# Mutating a minibinder against a Sphingobium glyoxalase-family protein

The target is the glyoxalase/bleomycin resistance protein/dioxygenase from Sphingobium sp. MI1205.

Target sequence: MARSHAFYREVLGFEEGESLAIDDQYHALLGVTGSFSLRSQFLRLGGLVIELLDWSAMREESAGLLPLYRVGLTHLSFEVDDLDATLTKVTAFGGTVLHDSRSTFALPHMSGEVVFVTDPDGVRIELNAFPAPLYLGGRSANDEQGG

Starting binder sequence: RRPHVRRVFVGAAAELPDGSVVGYQTVVADLDGDQRTLSVRVEDNRVVVRERSDGREFDVVYEPVRR

The predicted pose of the binder on its target:
Amino acid sequence: MARSHAFYREVLGFEEGESLAIDDQYHALLGVTGSFSLRSQFLRLGGLVIELLDWSAMREESAGLLPLYRVGLTHLSFEVDDLDATLTKVTAFGGTVLHDSRSTFALPHMSGEVVFVTDPDGVRIELNAFPAPLYLGGRSANDEQGG
Amino acid sequence: RRPHVRRVFVGAAAELPDGSVVGYQTVVADLDGDQRTLSVRVEDNRVVVRERSDGREFDVVYEPVRR
Repeated sequence: MARSHAFYREVLGFEEGESLAIDDQYHALLGVTGSFSLRSQFLRLGGLVIELLDWSAMREESAGLLPLYRVGLTHLSFEVDDLDATLTKVTAFGGTVLHDSRSTFALPHMSGEVVFVTDPDGVRIELNAFPAPLYLGGRSANDEQGG
Repeated sequence: RRPHVRRVFVGAAAELPDGSVVGYQTVVADLDGDQRTLSVRVEDNRVVVRERSDGREFDVVYEPVRR
């Protein structure tokens, strides 16, 4: 939990908001029965707010990476200005780089790099970088990214 | 110094009418600009994401990989 907070702050630039210990009175909201232990941490990056949920009593029910083809939400993706510098920080703050996933592409109107990493709790994150400012504003009807 | 994040996307996988599964992304933050996702729809066995940036609207089309 604390290592994941530092990861999002130091690697991705999130700012910490409130942290909450959530008790059994919210079992209906959370769709669980019986006793559980849950901590919540809000993180903010510009206008984006995420809430990290640490289900310490329930961790045995969820292990490993879910496949990207599982219907539903799959991951967050961050476009960064310096991929290698970001990857160095991923490792420094307890994440793991999925090196076999690292890919590059160069198309007439689009080029860049992508790679998947995990945060300290094993959460899948996509990182990408595009070398040209014009590409950052690029838009097309068929915008397929390698990642 | 920590690297600068320019945009953040949410990735998702959807089942298409023909039973295939396709991945797509929508923008949830644009820290250096004003891009935002307007809609997500399924059309002609594809996911079509309509975006707006710099006063222009455009579609991003996601198709299943051919087998």

All structures and effects on binding described here are computed predictions, plausible but not measured.

## Round 1: A12->S/A29->R/V60->L

A12->S/A29->R/V60->L, compared with the starting design, is predicted to reduce affinity. Binder A12 rests on target L73 and hydrogen-bonds through its backbone to target T74, whereas serine only grazes them. A polar side chain may suit this leucine poorly, and new contacts, from binder R29 to target G47 and binder V10 to target L76, do not compensate. The starting design remains the current lead.

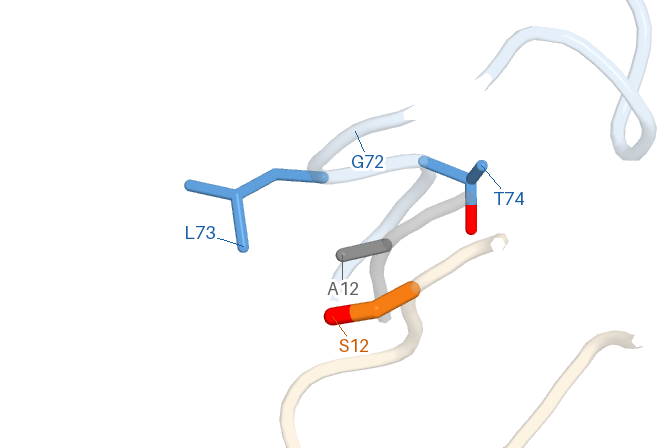
A12->S beside target G72, L73 and T74, with the old side chain gray, the new one orange and target residues blue. Each close-up shows one of several predicted models, with close polar atoms joined by dashes; the discussion ignores those that don't recur across predictions.

## Round 2: L31->G/F58->Y/Y62->I

L31->G/F58->Y/Y62->I is expected to render the binder far less potent at binding. Glycine removes the loop side chain that covers target L45, and binder position 58 loses a faint contact with target R139. Neither residue at binder position 62 steadily touches the target. Lost hydrophobic packing may contribute, but the three effects cannot be separated.

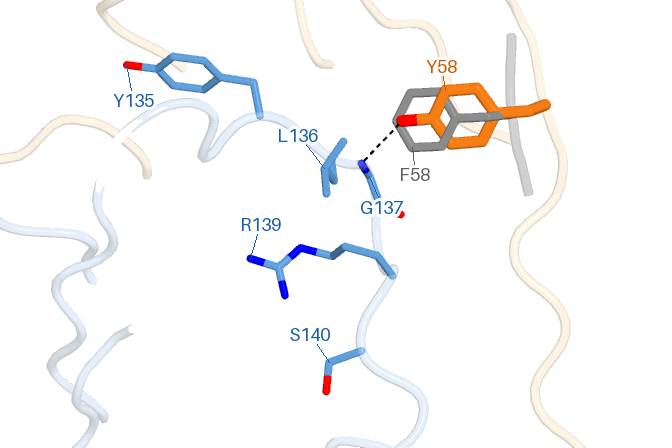
F58->Y with target Y135, L136, G137, R139 and S140.

## Round 3: V8->F/S53->W

After V8->F/S53->W, predicted binding deteriorates sharply. In the binder's first strand, F8 keeps valine's contacts with target L48 and F78 and adds L76, while binder W53 reaches target Y135 and L136. However, binder V28 loses target L48. The larger rings may disturb an already close fit.

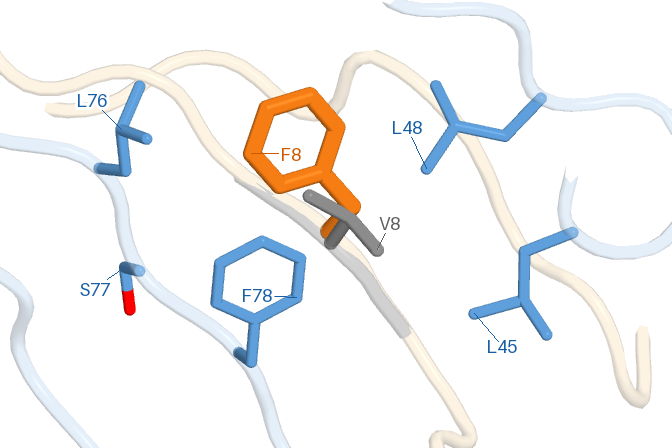
V8->F among target L45, L48, L76, S77 and F78.

## Round 4: G11->A/E63->K

With G11->A/E63->K applied, modelled binding is enhanced. Binder A11 retains glycine's backbone hydrogen bonds to target T74 and H75 and now also packs against H75, although binder A12 loses its bond to target T74. Binder loop position 63 has no lasting contact before or after. Alanine's methyl group and less flexible backbone offer a plausible, though unproven, explanation. This variant becomes the current lead.

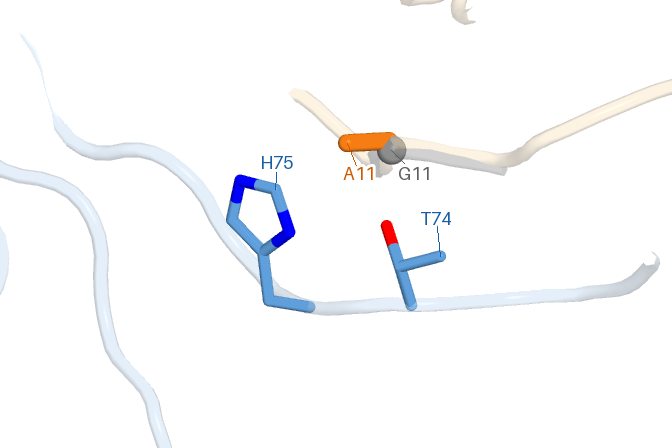
G11->A beside target T74 and H75.

## Round 5: V5->I/V10->F/G23->A

Carrying V5->I/V10->F/G23->A, the design is predicted to be a weaker binder than the current lead. Binder I5 adds target V80 to valine's partners L12, L45 and F78, and binder F10 reaches target L73 as well as L76. Binder position 23 stays off the interface. These added contacts do not explain the decline.

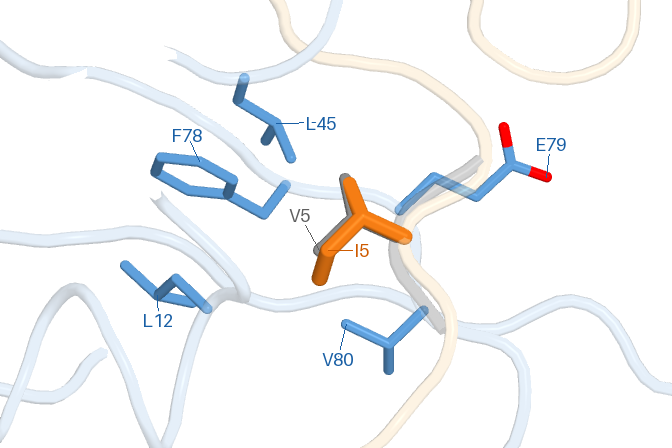
V5->I among target L12, L45, F78, E79 and V80.

## Round 6: P3->R/A11->G

P3->R/A11->G, compared with the current lead, is predicted to reduce affinity. Binder P3 lies against T86 and K89 of a target helix, and arginine abandons that surface. Binder G11 gives up packing on target H75, although the bond from binder A12 to target T74 returns. Either loss of packing could be responsible.

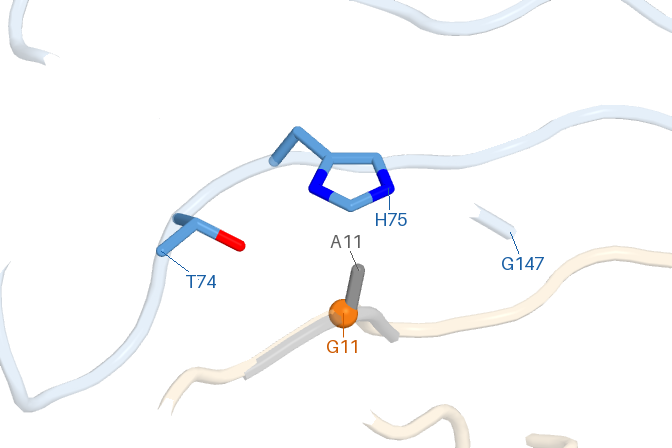
A11->G with target T74, H75 and G147.

## Round 7: R6->I/V8->F/A13->R

R6->I/V8->F/A13->R renders the binder far less potent in the prediction, and no reliable placement emerges. All three sites belong to the binder's first strand. In the current lead, R6 lies on target E79 and D81, V8 on target L48 and F78, and A13 on target Y69. Removing a positive charge beside acidic residues, or adding bulk at the other sites, may disrupt the strand's fit.

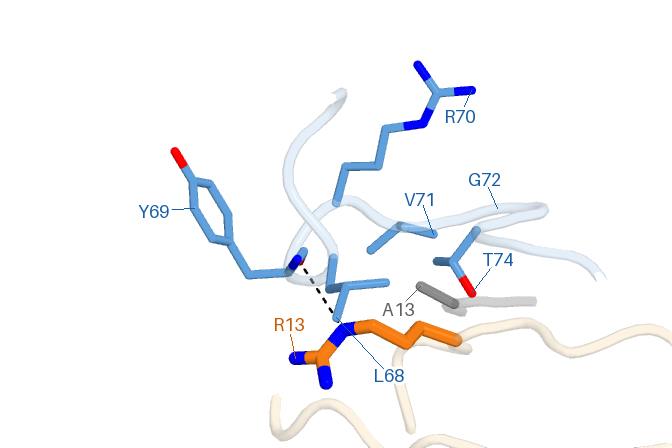
A13->R with target L68, Y69, R70, V71, G72 and T74.

## Round 8: V10->A/L31->F

After V10->A/L31->F, computed binding remains comparable. Binder A10 only brushes target L76, on which valine packs, and binder F31 takes over leucine's contact with target L45. Binder V28 loses target L48. Both sites may be tolerant, or the effects may offset each other. Neither mutation is kept.

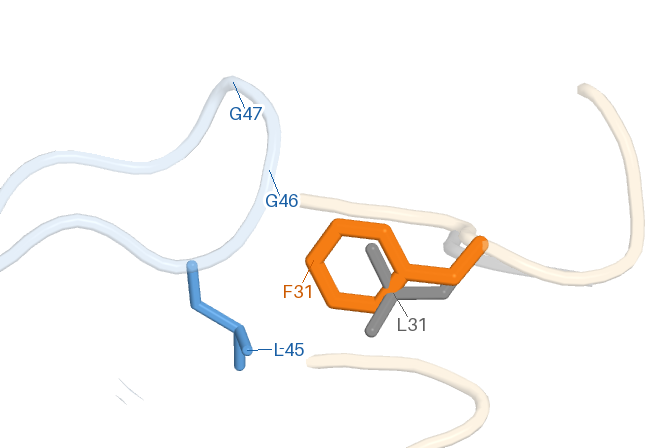
L31->F beside target L45, G46 and G47.

## Round 9: A14->T/D54->Y/Y62->N

With A14->T/D54->Y/Y62->N applied, binding is expected to be greatly reduced. Binder position 14 grazes target V71 either way, and binder positions 54 and 62 have no stable contacts, yet the binder shifts on the target. The contacts leave this unexplained, and an effect on the binder's own fold is one possibility.

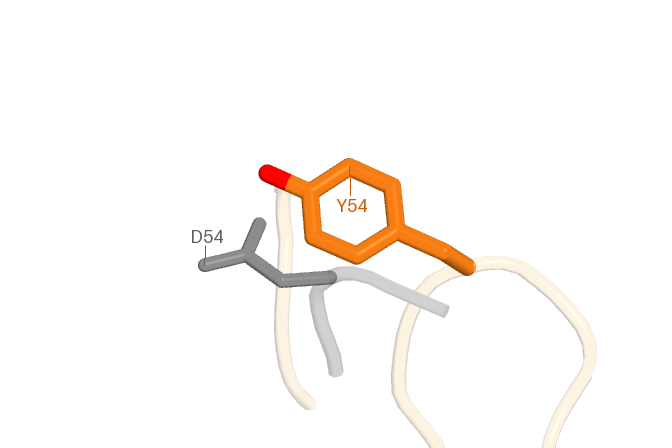
D54->Y, with the old binder laid onto the new pose and no target residue near enough to draw.

## Round 10: R1->H/V10->I/Y62->D

Carrying R1->H/V10->I/Y62->D, the design is modelled as a much weaker binder than the current lead. Binder H1 loses arginine's faint contacts with target D82 and A85, while binder I10 adds target L73 to L76. The binder shifts again, and its V28 leaves target L48. A third large decline involving binder Y62 suggests that this tyrosine supports the binder's structure.

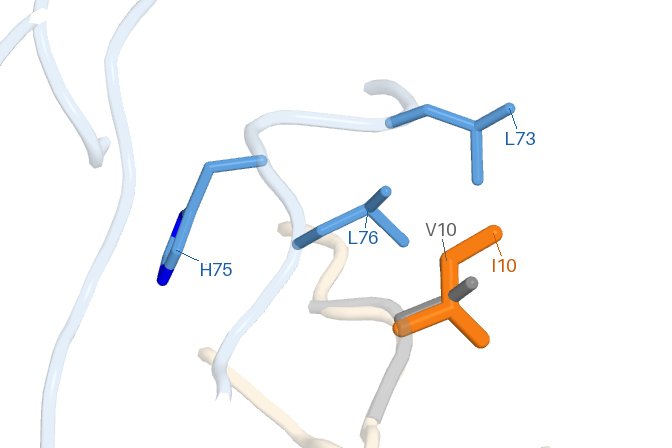
V10->I beside target L73, H75 and L76.

## Round 11: H4->R/V5->P/A11->G

H4->R/V5->P/A11->G is predicted to lower affinity relative to the current lead. Binder P5 keeps valine's hydrophobic partners, but binder position 4 loses its backbone bonds to target D81, and binder G11 no longer packs on target H75. The binder moves, and its R6 gains a salt bridge to target D81. Proline's constrained backbone may misalign the neighboring residue.

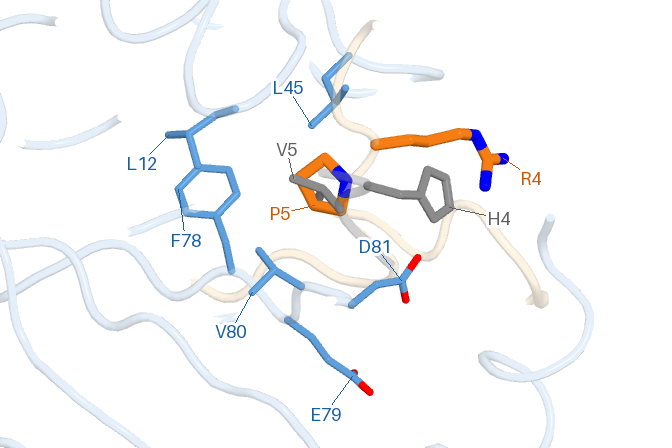
V5->P and H4->R with target L12, L45, F78, E79, V80 and D81.

## Round 12: R1->H/H4->R/A12->I

R1->H/H4->R/A12->I is expected to render the binder more potent at binding. Binder H1 gains a hydrogen bond to target D81, and binder R4 keeps histidine's backbone bonds there, so arginine itself need not break them. Binder I12 presents a larger, strand-favoring hydrophobic group to target L73.

Binder P3 and Y62 gain packing on target A85 and A141, respectively. Together these changes apparently outweigh binder F9's lost packing on target S77 and the approach of binder R2 to the similarly charged target K89. No single mutation can be credited, and all three pass into the new current lead.

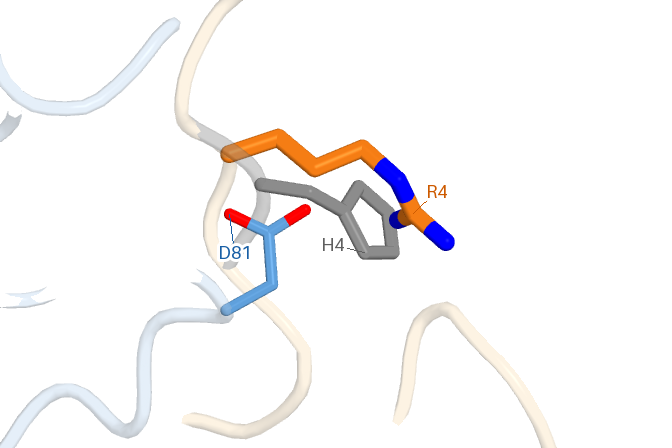
H4->R beside target D81.

## Round 13: R6->E/A14->P/V61->L

After R6->E/A14->P/V61->L, predicted binding deteriorates severely, leaving the binder's position uncertain. Glutamate at binder position 6 would face the acidic target E79 and D81, and proline could distort the first strand near target V71. Binder V61 bonds to target S140 and A141 through its backbone, which leucine could in principle also do. Repulsion and strand distortion are therefore the likelier causes.

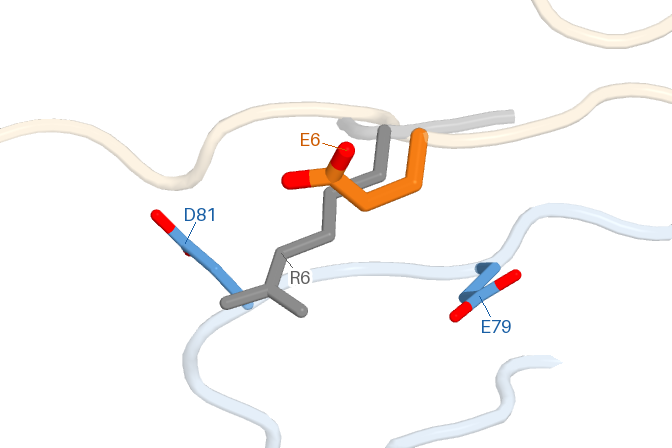
R6->E beside target E79 and D81.

## Round 14: V5->N/V22->K

With V5->N/V22->K applied, computed binding is greatly reduced, and no dependable complex is obtained. Binder V5 sits among target L12, L45 and F78, whereas binder V22 only skims target N142. Burying a polar amide in that hydrophobic patch is probably costly, although the lysine may also contribute.

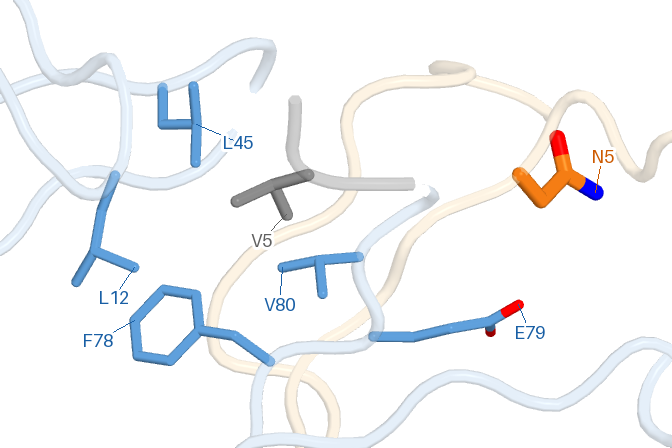
V5->N, laid onto the earlier design's pose, with target L12, L45, F78, E79 and V80.

## Round 15: P3->R/A11->G/Q25->V

Carrying P3->R/A11->G/Q25->V, the design is predicted to bind far more weakly than the current lead. The binder shifts, losing proline's packing on target A85 and T86, alanine's on target H75, and glutamine's hydrogen bond to target E126. Valine's side chain cannot form that bond. This may explain the steeper fall than in round 6, although the leads differ.

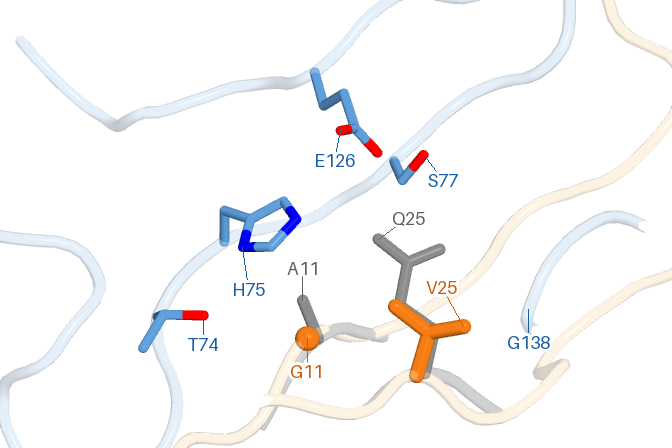
A11->G and Q25->V with target T74, H75, S77, E126 and G138.

## Round 16: E15->D/F58->M

E15->D/F58->M, compared with the current lead, is predicted to preserve affinity. Either acid at binder position 15 scarcely meets target V71. Binder M58 trades phenylalanine's contact with target G137 for Y135 and G138, perhaps offsetting the loss of contacts from binder Y62 and K63 to target A141 and N142. The current lead is retained.

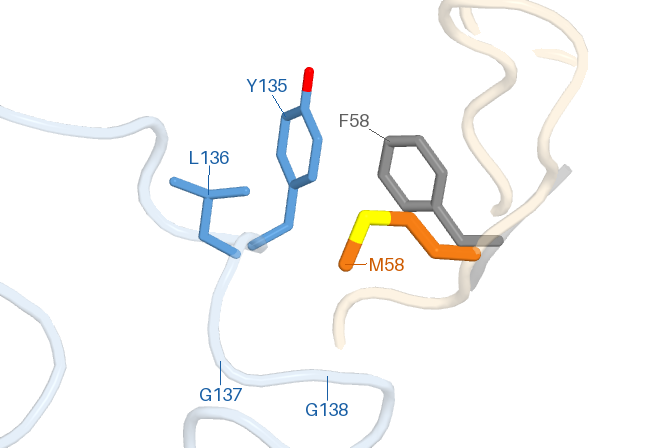
F58->M beside target Y135, L136, G137 and G138.

## Round 17: F9->I/Y62->R

F9->I/Y62->R is expected to render the binder far less potent, and it cannot be placed with confidence. In the current lead, F9 pairs its backbone with target S77, and Y62 rests on target A141. Either aromatic ring may help shape the binder, and the result agrees with the earlier replacements of its Y62.

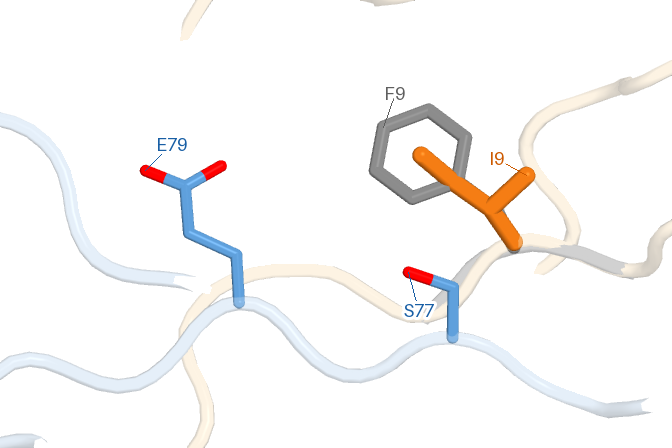
F9->I beside target S77 and E79.

## The design with R1->H/H4->R/G11->A/A12->I/E63->K

The best design is the lead from round 12, which also carries the mutations of round 4. It is predicted to bind better than the starting design, and its interface is modelled with confidence.

Final sequence: HRPRVRRVFVAIAAELPDGSVVGYQTVVADLDGDQRTLSVRVEDNRVVVRERSDGREFDVVYKPVRR

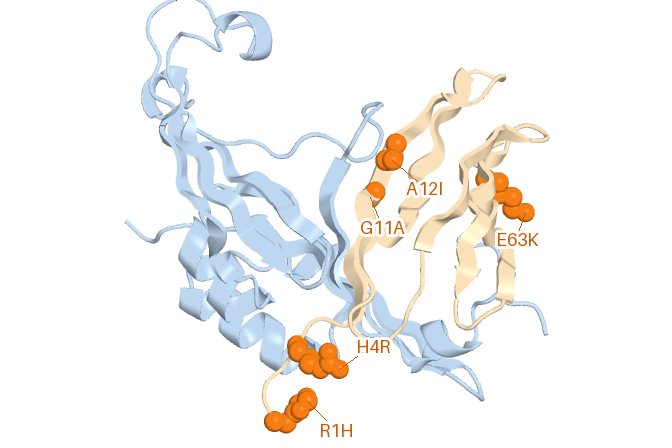
The whole final complex, with the target pale blue, the binder pale orange and side chains that differ from the start as orange spheres.

## What the target wants from a binder

The predictions favor a binder whose residues 4 to 13 form backbone hydrogen bonds along target G72 to D81. On this segment they favor medium-sized hydrophobic side chains, with V5 against target L12, L45 and F78, V8 against target L48 and F78, and I12 against target L73. Alanine suits binder positions 11 and 13, beside target H75 and Y69. The acidic target E79, D81 and E126 are met by positive charges or hydrogen-bonding groups, supplied by binder H1, R6, R7 and Q25.

Around this core, the favored designs keep P3 against the target helix, a large hydrophobic residue at position 31 over target L45, and a fifth strand, including Y62, along the target loop from G137 to N142.

Because every variant combines mutations, the cautions are inferences. The predictions disfavor polar residues at binder positions 5 and 12, phenylalanine at 8, glycine at 11 or 31, proline at 5 or 14, and the loss of P3, R6, Q25 or Y62. They favor side chains that fit while preserving the backbone pairing, and extra contacts alone do not ensure stronger predicted binding.